Interviewer: The target is a KaiC-like domain-containing protein from Haloplanus, with the sequence: MVAGGGMGPDGDGASFAHALATLKEQGSALLVVGSVPEGMFADASATMLGDPSADPPRRRLVVTPGPNRSSAVRRLRETGPLSSEYARLITRGEKARSAAPARQSLDQARPRTHAIDGSIYDLGTTLGEVIEEFELFAGGLDAAEFRMAFDCLPTLLSAYGRETAFRFLHVVVAQARAVSGLVHFRLPRELDSELVRLFRPLFDATVELRIDDDGLGQRWHFRDRDLTSDWLPLERPSDDV

The starting minibinder is: MDDFDDDDFFDYLYVKVLVRFAKRRIRKSDLSKEEVLEDLKDFLKDKVFGRPGPFPDYFKRIIKIAFDVIKDLFEED

Designer: All structures and binding effects here are computed, and none is measured.

Interviewer: What is the expected affinity change for the F9K mutant?

Designer: An increase, so it becomes the working design. Phe9, in the binder's first helix, lies against the target's Ile120 and Tyr121. Lysine keeps only Tyr121, perhaps because its long chain can rest on the ring while the charged tip stays in water. Farther along, the binder's Arg24 gains a salt bridge to the target's Glu135, and its Tyr14 a hydrogen bond to the backbone of target His170, so the benefit may not be local.

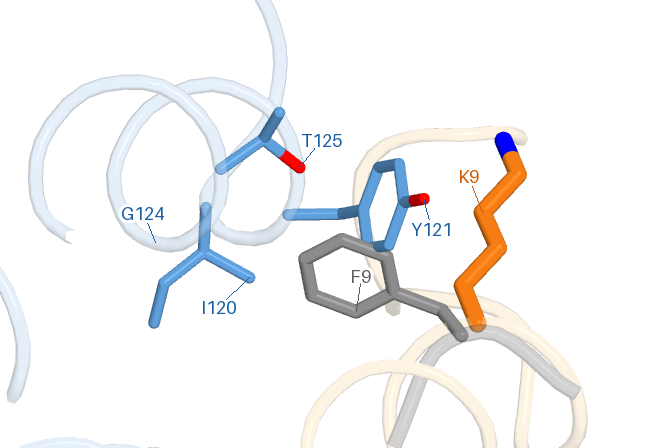
F9K with the old side chain in gray, the new one in orange, and the target's Ile120, Tyr121, Gly124 and Thr125 in blue. Dashes in these pictures mark polar contacts in a single prediction; a bond that most other predictions lack is treated as absent in the text.

Interviewer: Describe the change in predicted affinity resulting from R51F.

Designer: Predicted affinity falls sharply. Arg51, in the binder loop after the second helix, nestles against the target's Pro201, Leu202 and Arg223. It also hydrogen-bonds to the Phe203 backbone and forms a salt bridge with Asp204, despite the like charges of Arg177 and Arg223 nearby. Phenylalanine cannot supply those polar interactions and makes no lasting contact.

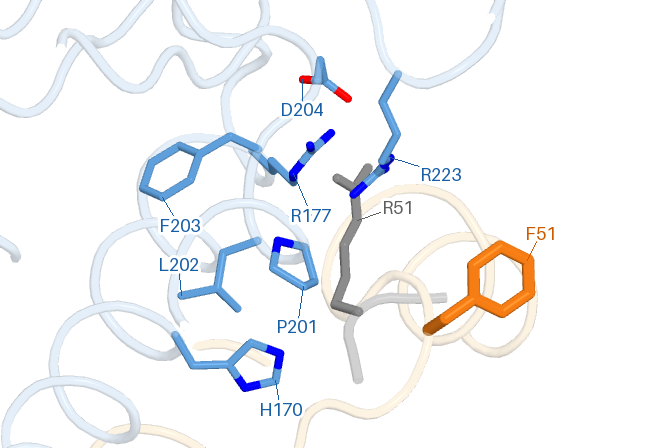
R51F with the target's His170, Arg177, Pro201 to Asp204, and Arg223.

Interviewer: Is it true that R51K would leave binding to the target unaffected?

Designer: No, predicted binding drops steeply. Lysine retains the charge, yet it too finds no stable hold, and the binder's Lys47 pairs with the target's Asp204 instead. I infer that the site needs arginine's reach and its flat guanidinium group, which can donate hydrogen bonds in several directions. Arg51 stays.

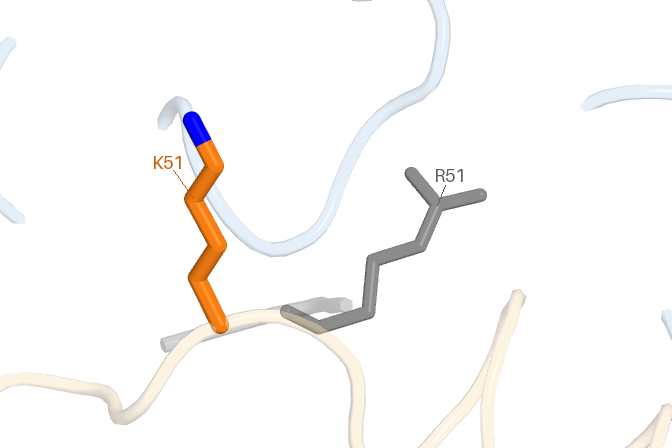
R51K, with the old binder overlaid on the new pose and no target residue near enough to show.

Interviewer: What affinity change is expected for D3V?

Designer: A decrease. Position 3 is in the binder's N-terminal loop, where neither aspartate nor valine settles against the target. Elsewhere, the binder's Pro52 loses touch with the target's Pro201 and its Lys47 gains a backbone hydrogen bond to Arg177, but these distant shifts don't clearly explain the result.

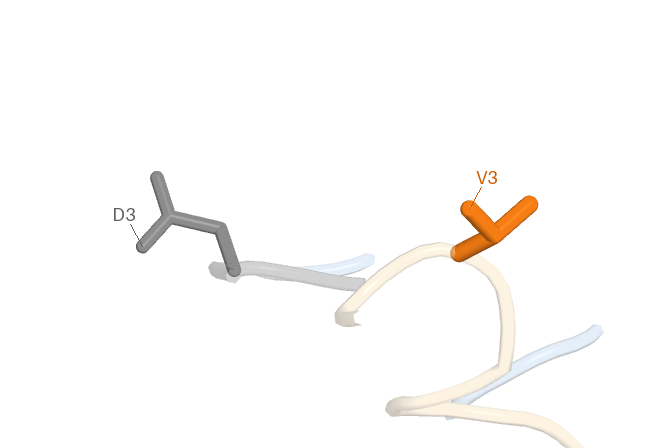
D3V, with the old binder overlaid on the new pose and no target residue within drawing range.

Interviewer: How does predicted affinity respond to F55Y?

Designer: It falls. Phe55, in the same binder loop as Arg51, sits against the target's Glu163, Phe166 and Leu198. Tyrosine adds a hydrogen bond to the Glu163 backbone but gives up Leu198, and the binder's Arg51 loses its contacts with Leu202 and Phe203. Accommodating the hydroxyl may pull the loop away from this largely hydrophobic patch.

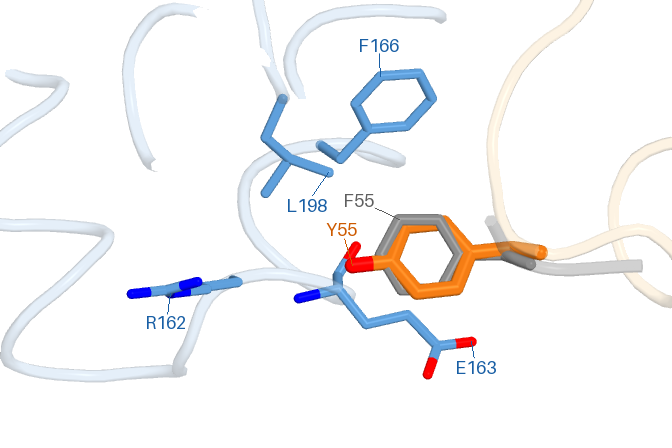
F55Y with the target's Arg162, Glu163, Phe166 and Leu198.

Interviewer: Would D7E leave binding unaffected?

Designer: No, the model has binding dropping. Asp7, in the binder's N-terminal loop, forms a salt bridge with the target's Arg167, and glutamate does the same. The only loss is the remote contact between binder Pro52 and target Pro201. The longer side chain gains nothing, though the contacts don't show why it fares worse.

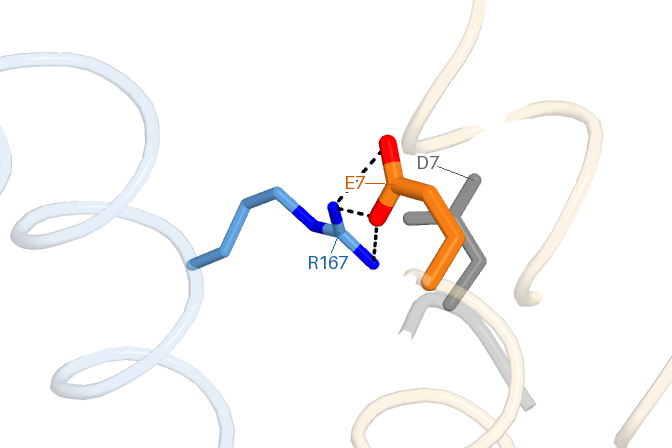
D7E with the target's Arg167.

Interviewer: What is the expected affinity change for D5Q?

Designer: None to speak of. Neither side chain at this position in the binder's N-terminal loop engages the target consistently, and the other contacts are unchanged. The negative charge appears dispensable when another polar residue replaces it. The working design still carries F9K alone.

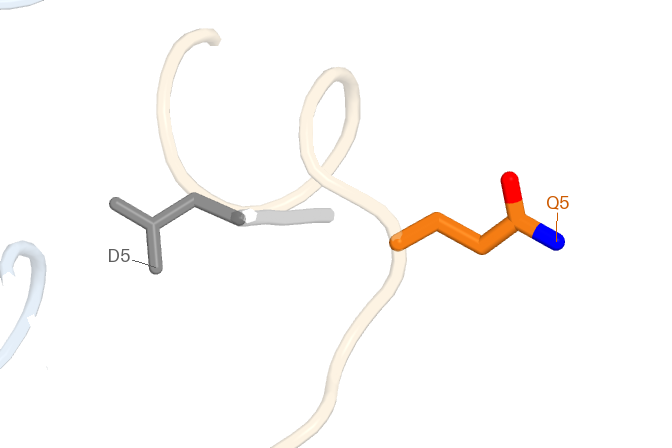
D5Q, with the old binder overlaid on the new pose and no target residue close by.

Interviewer: Describe what K9V does to predicted affinity.

Designer: Predicted affinity falls. Valine touches the target's Tyr121 just as lysine does, and the binder's Tyr12 and Leu13 now reach Thr125. However, its Tyr14 loses the hydrogen bond to the target's His170 backbone. Short, branched valine is less favorable in a helix and may shift how this one sits. With lysine ahead of both phenylalanine and valine, the position seems to prefer a flexible side chain with a polar tip.

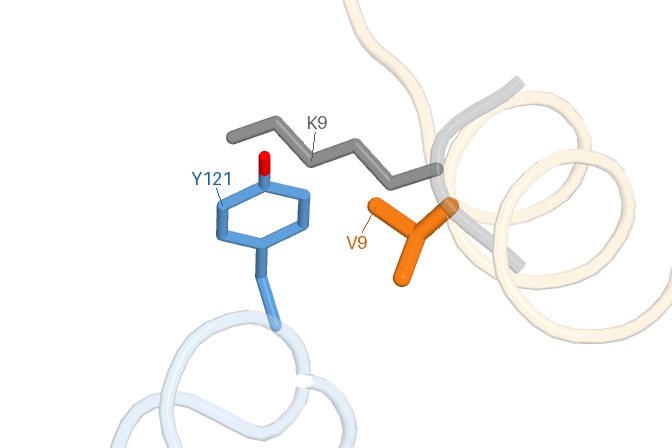
K9V with the target's Tyr121.

Interviewer: Is it true that R20Y would make no difference to binding?

Designer: No, binding is predicted to drop. Arg20, in the binder's first helix, forms a salt bridge with the target's Glu132. Tyrosine still leans on Glu132 and hydrogen-bonds to Glu135, but a neutral ring probably suits this acidic patch less well than a positive charge. The binder's Tyr14 and Gly50 also lose hydrogen bonds to the target.

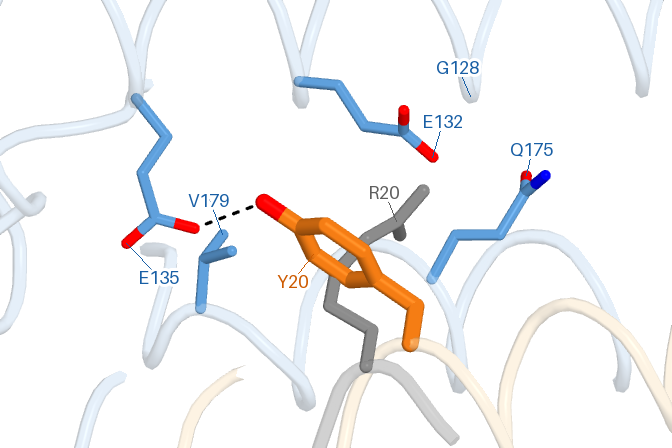
R20Y with the target's Gly128, Glu132, Glu135, Gln175 and Val179.

Interviewer: What change in affinity is expected from D5W?

Designer: A large decrease. Unlike aspartate, tryptophan reaches the target, at Thr164 and Arg167. Meanwhile the binder's Tyr14 loses its hydrogen bond to the His170 backbone, its Phe21 leaves Ala178, and its Pro52 leaves Pro201. Since glutamine is tolerated here, the likely problem is the bulky ring making a new contact at the expense of the wider fit.

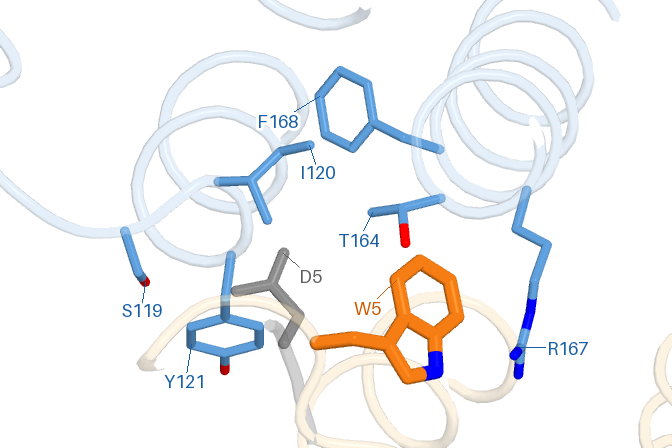
D5W with the target's Ser119, Ile120, Tyr121, Thr164, Arg167 and Phe168.

Interviewer: Describe the change in predicted affinity with D7Y.

Designer: Predicted affinity rises, and the working design becomes D7Y/F9K. The salt bridge to the target's Arg167 disappears, and tyrosine forms no persistent contact of its own. The gains are elsewhere: the binder's Tyr58 meets the target's Phe166, and the backbone of its Arg51 hydrogen-bonds to His170. The effect is presumably indirect. Glutamate keeps the bridge and does worse, so that charge pair is a poor guide at this position.

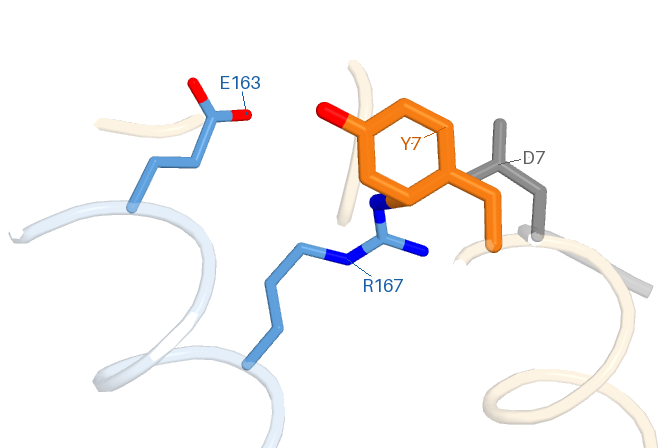
D7Y with the target's Glu163 and Arg167.

Interviewer: Would binding be unaffected by Y14I?

Designer: No, computed binding drops sharply. Tyr14, in the binder's first helix, covers the target's His170, Val171 and Ala174, and hydrogen-bonds to both the side chain and backbone of His170. Isoleucine only grazes Val171 and Ala174, and the binder's Phe10 also slips off Arg167. Hydrophobicity alone seems insufficient, although this edit cannot separate the value of the ring from that of its hydroxyl.

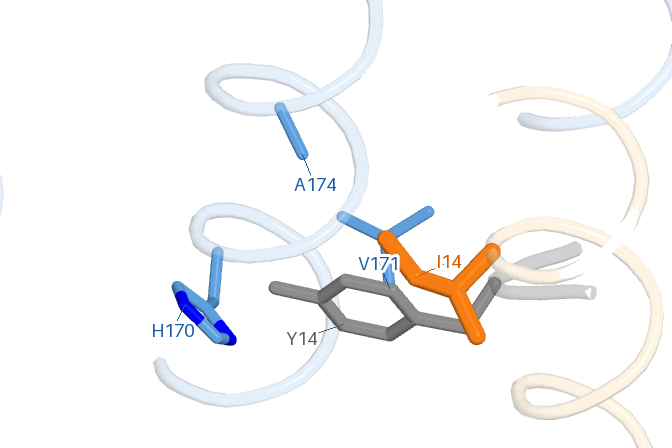
Y14I with the target's His170, Val171 and Ala174.

Interviewer: What is the expected affinity change for K47Q?

Designer: An increase, making D7Y/F9K/K47Q the working design. Lys47, in the binder's second helix, sits against the target's Arg177, positive beside positive. Neutral glutamine hydrogen-bonds to Arg177 and His170 and fits against His170 and Ala174. Next door, the binder's Asp46 gains salt bridges to the target's Arg177 and Arg223. Relieving the repulsion while adding polar contacts plausibly outweighs the hydrogen bonds to His170 given up by the binder's Tyr14, Val48 and Arg51.

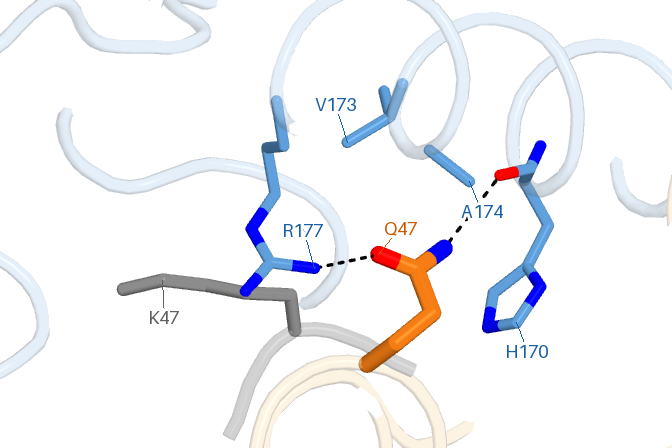
K47Q with the target's His170, Val173, Ala174 and Arg177.

Interviewer: What happens to predicted affinity with G50L?

Designer: It holds steady. Gly50, at the end of the binder's second helix, hydrogen-bonds to the target's Arg223 through its backbone. Leucine preserves that bond and adds no contact, so the side chain seems to matter little. Glycine stays.

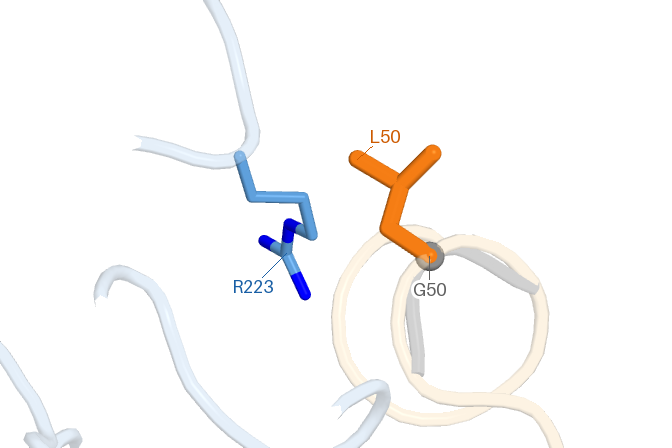
G50L with the target's Arg223.

Interviewer: Is it true that R20K would leave binding unaffected?

Designer: Yes, essentially unaffected in the prediction, so it is not carried forward. In the current working design, Arg20 only brushes the target's Glu132 and Glu135. Lysine makes a salt bridge with Glu132, but the binder's Asp46 loses its bridge to Arg223, and the two may offset each other. Taken with the tyrosine mutant, this suggests that either positive side chain will serve.

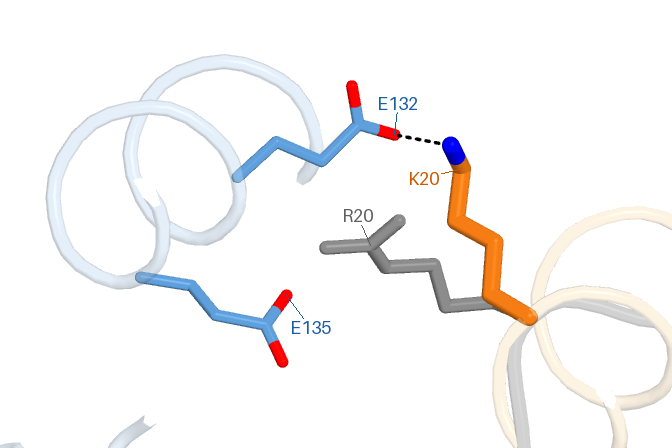
R20K with the target's Glu132 and Glu135.

Interviewer: Which design comes out best overall?

Designer: D7Y/F9K/K47Q, which is predicted to bind far better than the starting design and has a confidently modelled interface. Its sequence is: MDDFDDYDKFDYLYVKVLVRFAKRRIRKSDLSKEEVLEDLKDFLKDQVFGRPGPFPDYFKRIIKIAFDVIKDLFEED

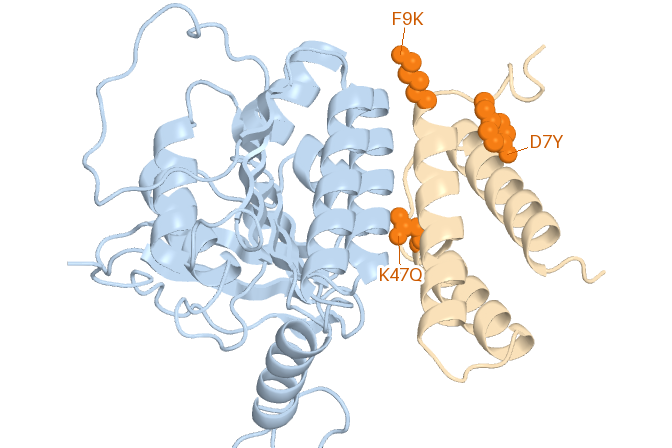
The final complex, with the target in pale blue, the binder in pale orange, and the side chains changed from the start as orange spheres.

Interviewer: What does this target want from a binder?

Designer: The predictions favor hydrophobic coverage of the target surface running from Ile120 and Tyr121 across to Val171, Ala174 and Ala178. The binder's Phe10, Leu13, Val17, Phe21 and Phe43 provide it, though no mutant tests them directly. The strongest preferences are for tyrosine at binder position 14, against the target's His170, and arginine at 51, reaching Asp204 and the nearby backbone. Phenylalanine is preferred to tyrosine at 55, beside the target's Phe166 and Leu198.

Around that core, they favor a neutral hydrogen-bonding residue such as glutamine at binder position 47, with acidic Asp46 facing the target's Arg177 and Arg223. Positive residues at 20 and 24 complement the target's Glu132 and Glu135. Lysine does best of the residues tried at 9, and tyrosine at 7, for less clear reasons.

They disfavor lysine at 47, tryptophan at 5, valine at 3 or 9, and trading away Tyr14 or Arg51. A new contact is not enough to recommend an edit, because several mutants gain one and lose ground across the rest of the modelled interface.